Target, a DinB family protein from Mucilaginibacter: MKAELIAQYKAGLKMLADVVEKCPGSLWANNEYESAYWRIAYHALFYTSFYLAGSPDVFIPWEKHRLNYNFMGPVAHDNQPIVVTDIYTKAEILAYTETIANSLESQVEDTKYNELCGFNWVPLSRFGLHLYTIRHLQHHVGQLTERLHQVGIKGVKWER

Starting design, a 64-residue minibinder: RLLELIKALEDLASKSSNFDDAGAYLWELKKEVKSGDLSDEEIAKKIKKAAEKIEETTGDKHDY

Modelled complex:
């Protein structure tokens, strides 16, 4: 199961990298959307990394993580506006994607799949959390793929 | 006491339609409690607002 999970994580991360690379500069931070392209990409990567850590207590956020940047909407969970002062560049997002991909071998354990996961707000087994996390990542890849299609960009490489 | 309140909210957050964001926000609040960078009053205020947001997005609150 470990090898198949790692393969599916890698497939999702490669597709995320592809949609990031294909994004035109005018779309990357376009604020006509509720959530900018770069925010959706970061949101997907943040939760992939977060849940891969196995519990919130051992999670070490990305060194460039900024407070509330993992949320997509206009407000944080205290209803305060999210203030975005600096955006992440494509190069930064691609480097983060690669960092997560390189961590998969050490973070996807091959035991305890039937145990409850380490996140109290996620009522899933450890195996269920892996499946959820891959599904969540691919969901956002799909959102970004559709934004590319809307501006006439096609050919996002399908990974199996 | 503050950590106990956050833990109770983590359990309730599982029912939120936005449980990922609720959980991540509560993870950040736990770090604030442990670091001591914010006063207990500031953190309690954030906990109250997070509880209201979780309640607002709970599926059980929307059965009609």
């Amino acid at each position: 199961m470990k090898a198949e999970l790692i393969a599916q994580y890698k497939a999702g991360l490669k597709m995320l990298a592809d949609v990031v690379e294909k994004c035109p500069g005018s779309l990357w931070a376009n604020n006509e959307y509720e959530s900018a392209y770069w925010r959706i990409a970061y949101h997907a990567l943040f939760y992939t990394s977060f849940y891969l850590a196995g519990s919130p207590d051992v999670f070490i956020p990305w060194e460039k993580h900024r407070l509330n940047y993992n949320f997509m909407g206009p407000v944080a969970h205290d209803n305060q506006p999210i203030v975005v002062t600096d955006i992440y560049t494509k190069a930064e997002i691609l480097a983060y994607t690669e960092t997560i991909a390189n961590s998969l071998e050490s973070q996807v354990e091959d035991t305890k799949y039937n145990e409850l996961c380490g996140f109290n707000w996620v009522p899933l087994s450890r195996f269920g959390l892996h499946l959820y996390t891959i599904r969540h990542l691919q969901h956002h890849v799909g959102q970004l793929t559709e934004r590319l299609h809307q501006v006439g960009i096609k050919g996002v490489k399908w990974e199996r | 006491r503050l950590l106990e309140l956050i833990k109770a909210l983590e359990d309730l957050a599982s029912k939120s339609s936005n449980f990922d964001d609720a959980g991540a926000y509560l993870w950040e609040l736990k770090k604030e409690v442990k670091s001591g960078d914010l006063s207990d009053e500031e953190i309690a205020k954030k906990i109250k607002k997070a509880a209201e947001k979780i309640e607002e997005t709970t599926g059980d609150k929307h059965d009609y």

The site combined helical target residues, including F46, Y47, F50, Y51 and Y132, with loops bearing F71, H77, D78 and N120 to P123. The binder laid its second helix across this surface, flanked by helices 1 and 3. All structures and binding effects described here came from computer prediction, not laboratory measurement. Each variant was made from the incumbent, the best design up to that point, and compared with it.

## Variant 1: A24→L and W27→M

Judged against the starting design, A24→L with W27→M conferred greatly diminished predicted binding. In helix 2, A24 had rested against target Y47, while W27 lay among target F46, F50, P56, F59 and P61 and hydrogen-bonded to the P56 backbone. The variant could not be placed reliably, so crowding by leucine and loss of the indole ring both remained possible causes.

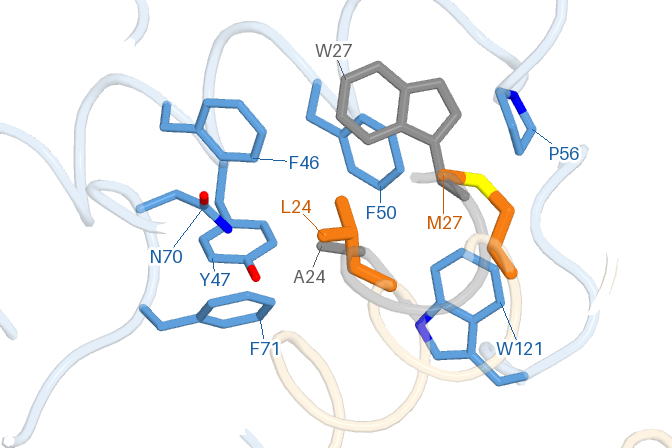
A24→L and W27→M near target F46, Y47, F50 and P56, with old side chains gray, new ones orange and target residues blue. Here and below, any dashes link polar atoms that lie close in one sampled model; only those that persist from model to model count as bonds in the text.

## Variant 2: A50→V

With A50→V in helix 3, binding was predicted to improve. Alanine and valine each only grazed target H77, so the contacts did not explain the gain. This variant became the incumbent.

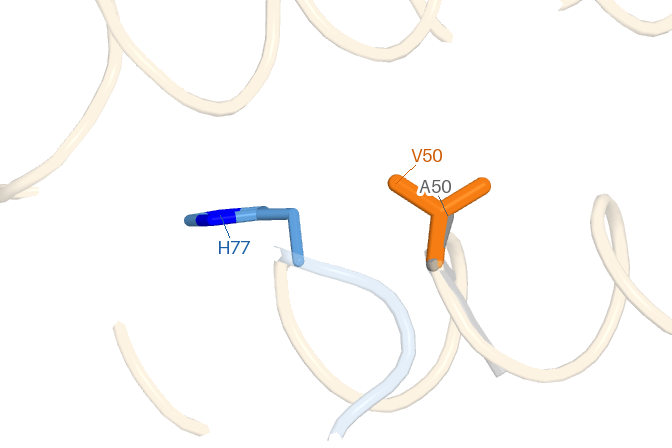
A50→V beside target H77.

## Variant 3: D11→F and Y25→F

Introducing D11→F and Y25→F raised the predicted affinity. In helix 1, F11 settled against target N120, which aspartate had only brushed. F25 gave up tyrosine's hydrogen bond to target D78 but still met F71, H77 and D78, and now reached A76. Binder A24 also gained target F71. Broader nonpolar contact may have helped, although neither mutation could be credited alone. Both were carried forward with V50.

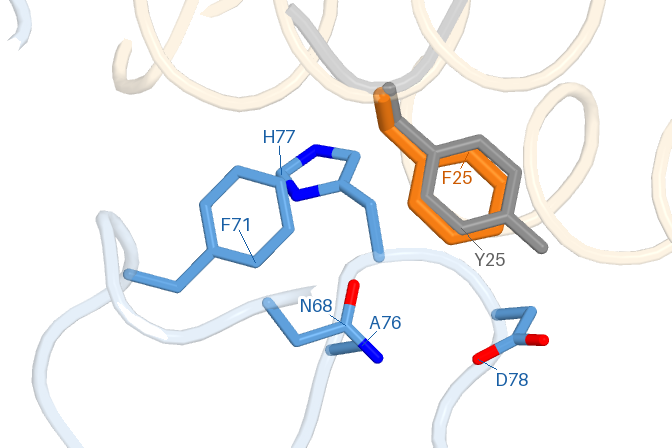
Y25→F among target F71, A76, H77 and D78.

## Variant 4: D21→F and F25→Q

For D21→F with F25→Q, predicted binding was much lower. F21 added contact with target H43 and H77 but could not hydrogen-bond to Y47 as aspartate had. Q25 bonded to the target H77 backbone but left A76 and D78, and binder K46 lost its salt bridge to D78. Exchanging polar and aromatic roles apparently suited this surface poorly.

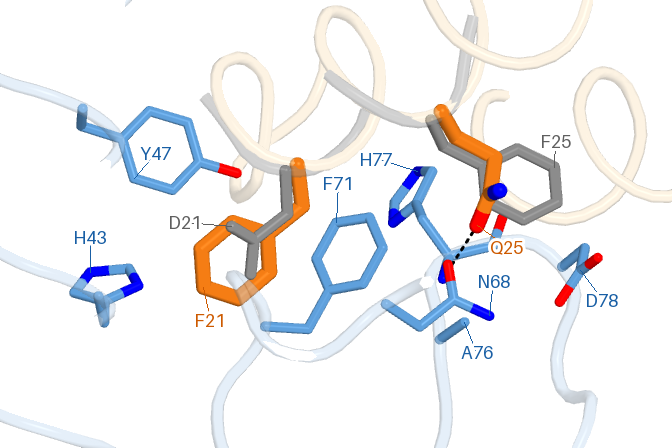
D21→F and F25→Q near target H43, Y47, F71 and H77.

## Variant 5: E10→Q and F19→Q

Owing to E10→Q and F19→Q, the modelled complex weakened sharply. Q10, in helix 1, stayed against target W121 but lost the hydrogen bond to N120. F19, in helix 2, had rested on target V122 and Y132, which glutamine merely skimmed. A polar amide was probably poor cover for this hydrophobic patch.

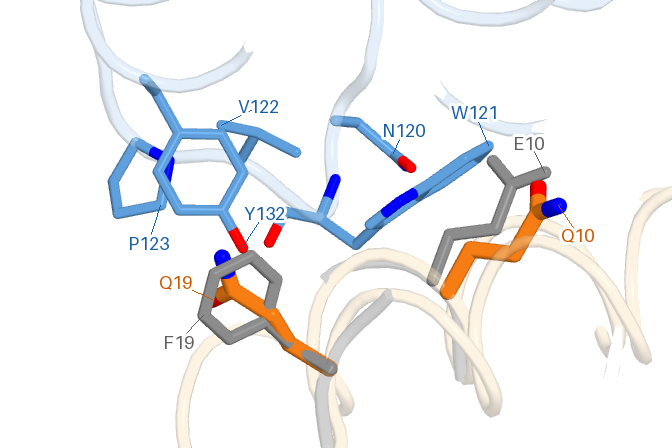
E10→Q and F19→Q near target N120, W121, V122 and Y132.

## Variant 6: E10→Y and F19→W

Relative to the incumbent, E10→Y with F19→W greatly diminished predicted binding. Y10 also lacked the hydrogen bond to target N120. W19 spread over target W121, V122, P123 and Y132, hydrogen-bonding to Y132 and through the backbone to W121. However, binder A24, F25 and W27 lost target F71, A76 and F46, respectively, suggesting that the added bulk unsettled helix 2.

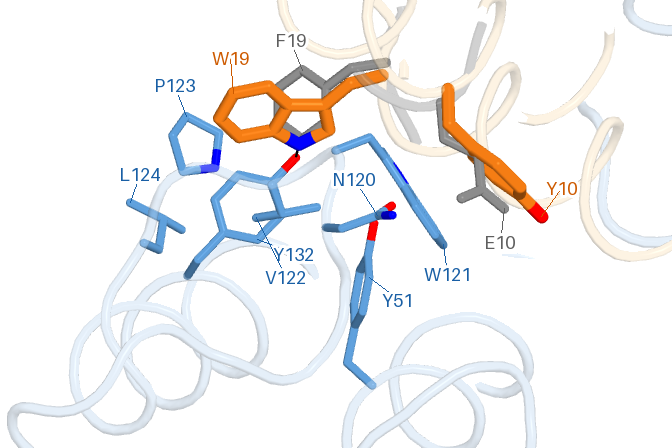
E10→Y and F19→W near target N120, W121, P123 and Y132.

## Variant 7: F25→L

With F25→L alone, binding was expected to be severely compromised. Leucine kept target F71 but lost A76, H77 and D78. The binder shifted, gaining contact around target N120 and W121 while its W27 lost the hydrogen bond to the P56 backbone. Hydrophobicity alone thus seemed insufficient at position 25, where a flat ring could span the target loop.

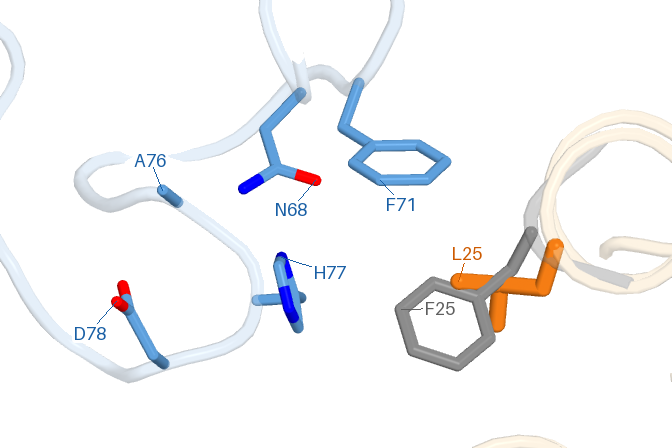
F25→L among target F71, A76, H77 and D78.

## Variant 8: F11→D and K46→N

Introducing F11→D and K46→N lowered the predicted affinity greatly. The restored aspartate hardly reached target N120. In helix 3, short, neutral asparagine could not replace lysine's salt bridge to target D78, and binder F25 lost target A76. Either mutation could have been responsible.

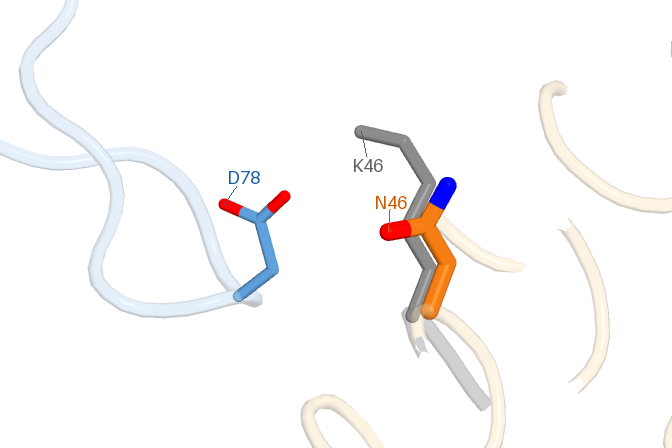
K46→N beside target D78.

## Variant 9: D21→N and K46→A

For D21→N with K46→A, predicted binding was lower. N21 preserved aspartate's hydrogen bond to target Y47 and its contact with F71, whereas A46 made no lasting target contact. The missing salt bridge to target D78 was the visible loss, though removing the charge at position 21 may also have mattered.

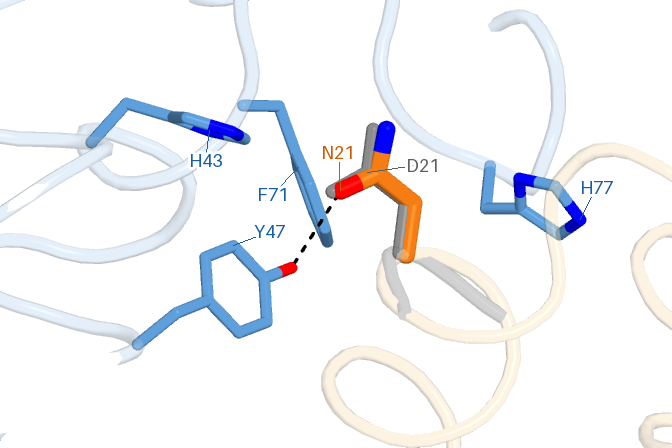
D21→N near target H43, Y47, F71 and H77.

## Variant 10: D20→E and F25→Y

Owing to D20→E and F25→Y, the modelled complex weakened. The longer E20 kept hydrogen bonds to target Y51 and Y132 and added bonds to H43 and H136, but the backbone hydrogen bond to Y47 disappeared. Y25 regained its bond to target D78 while losing A76, and binder K46 lost its salt bridge. The new hydrogen bonds apparently did not repay these losses.

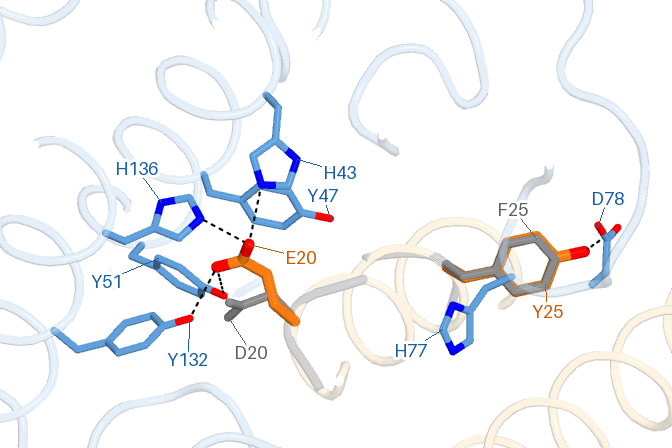
D20→E and F25→Y near target H43, Y47, Y51, D78 and H136.

## Variant 11: D63→A

Judged against the incumbent, D63→A conferred essentially no change in predicted binding. Neither side chain engaged the target persistently from this loop near the binder's C terminus. The incumbent kept D63.

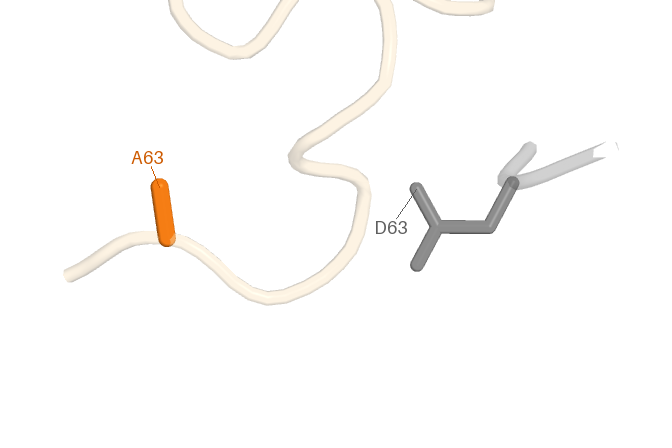
D63→A, with the old binder overlaid on the new pose and no target residue near enough to draw.

## Variant 12: D21→V and K46→D

With D21→V and K46→D, binding was expected to be badly compromised. No dependable arrangement of the complex emerged. Valine could not supply aspartate's hydrogen bond to target Y47, and D46 would presumably repel target D78, which lysine had attracted.

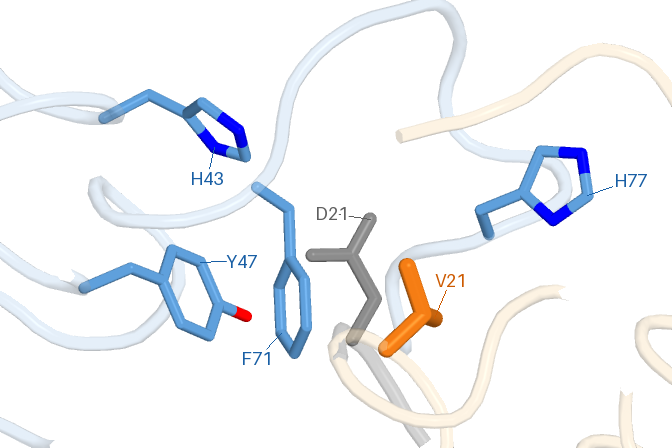
D21→V near target H43, Y47, F71 and H77.

## Variant 13: F11→N and W27→L

Introducing F11→N and W27→L sharply lowered the predicted affinity. N11 lost the contact with target N120. L27 retained target F50 and P56 but lost F46, F59, P61 and the hydrogen bond, and binder K30 parted from its salt-bridge partner, target D57. Leucine was probably too small for this aromatic and proline-rich pocket.

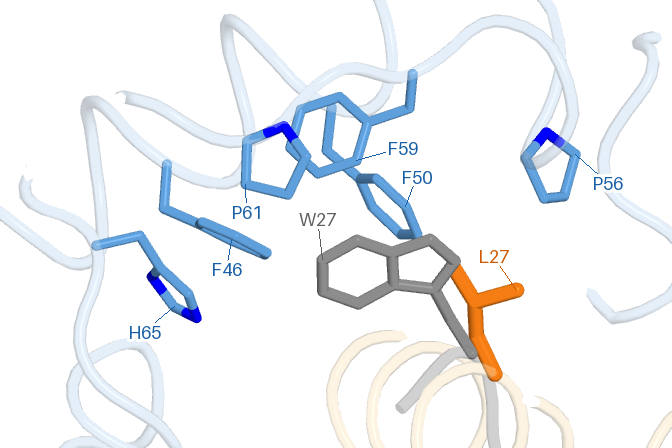
W27→L among target F46, F50, P56, F59 and P61.

## Variant 14: F25→G and W27→F

For F25→G with W27→F, predicted binding was far lower. Glycine, lacking a side chain, only brushed target F71 and H77. F27 reached target F50, P56 and F59 but missed F46 and P61, and had no indole NH to offer the P56 backbone. Contacts along helix 2 rearranged, and the two mutations' effects could not be separated.

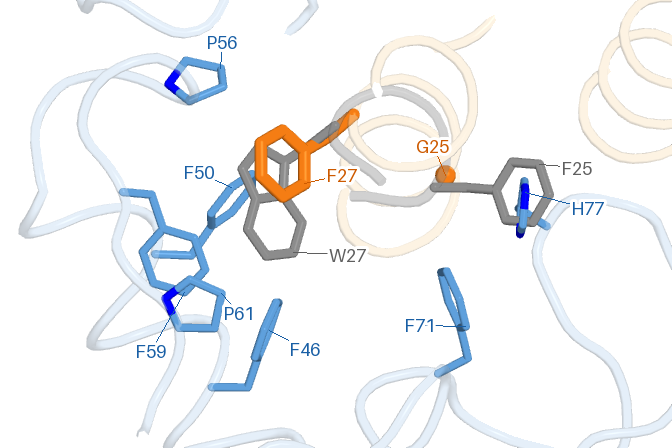
F25→G and W27→F near target F50, P56, F59, F71 and H77.

## Variant 15: A13→I and D21→Q

Owing to A13→I and D21→Q, the modelled complex weakened greatly. In helix 1, I13 pressed against target W121, which alanine had scarcely met. The longer Q21 hydrogen-bonded to the target M72 backbone instead of Y47. Binder D20 also lost its backbone bond to Y47, and A24 and F25 lost target F71 and A76, respectively. Either larger side chain may have displaced helix 2.

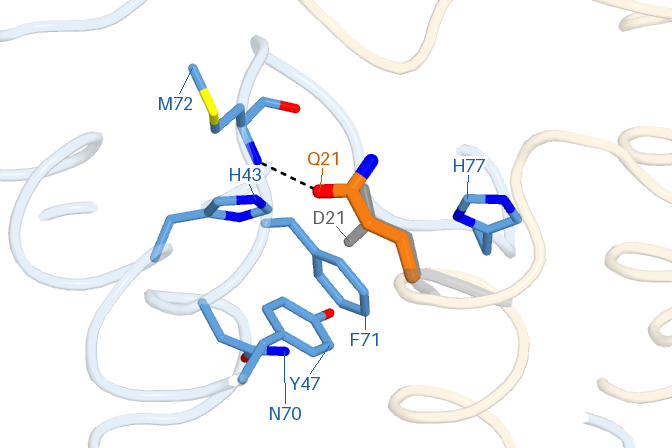
D21→Q near target H43, Y47, F71 and M72.

## Variant 16: K34→R

Compared with the incumbent, K34→R left predicted binding about the same. Arginine in helix 2 formed a salt bridge with target D57, where lysine had made no lasting contact. It may have added little because binder K30 already paired with D57. The mutation was not kept.

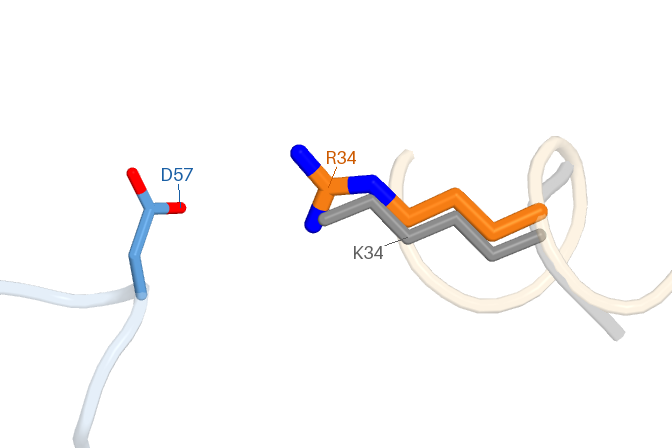
K34→R beside target D57.

## Variant 17: F25→Y and V50→K

With F25→Y and V50→K, binding was predicted to suffer greatly. Y25 lost target A76, this time without bonding to D78. K50 stayed against target H77, as valine had in the incumbent, and added a hydrogen bond, but binder K46 and K49 both lost target D78. Another lysine on this face of helix 3 may have disturbed its neighbours.

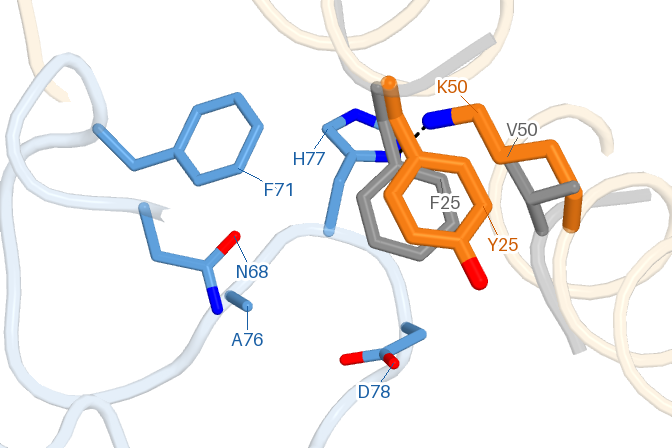
F25→Y and V50→K near target F71, A76, H77 and D78.

## Variant 18: A22→K and E28→P

Introducing A22→K and E28→P greatly lowered the predicted affinity. A22 had sat against target H77 and E28 against target L67, but the variant's placement was too uncertain to assign new contacts. Lysine may have crowded H77, and proline, lacking a backbone NH, may have distorted helix 2.

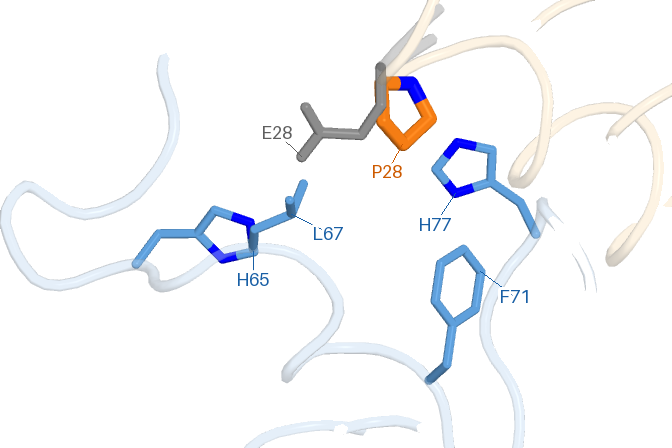
E28→P near target H65, L67, F71 and H77.

## The final design

The best design was variant 3, which carried D11→F, Y25→F and A50→V. It had a confidently modelled interface and was predicted to bind better than the starting design.

Final sequence: RLLELIKALEFLASKSSNFDDAGAFLWELKKEVKSGDLSDEEIAKKIKKVAEKIEETTGDKHDY

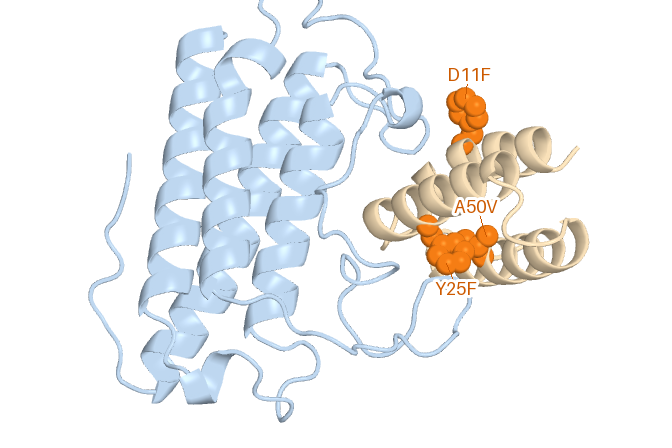
The final complex, with the target pale blue, the binder pale orange and side chains differing from the start shown as orange spheres.

The predictions favored an interface carried by aromatic side chains on helix 2: tryptophan at 27 in the pocket around target F50 and P56, phenylalanine at 25 across target F71 to D78, and phenylalanine at 19 against target V122 and Y132. Between them, they favored short acidic residues at 20 and 21, hydrogen-bonded to the target's tyrosines, and alanines at 22 and 24. On the flanks, they favored E10 and F11 beside target N120, V50 beside target H77, and K46 paired with target D78. Positions 34 and 63 tolerated the changes tried.

Only the preferences at 25 and 50 were supported by single mutations; the others rested on paired changes. With that caution, the predictions argued against shrinking the aromatic anchors, enlarging residues 19 to 22 or 24, removing the positive charge at 46, putting proline in helix 2, or gaining new contacts at the expense of those that seated this helix.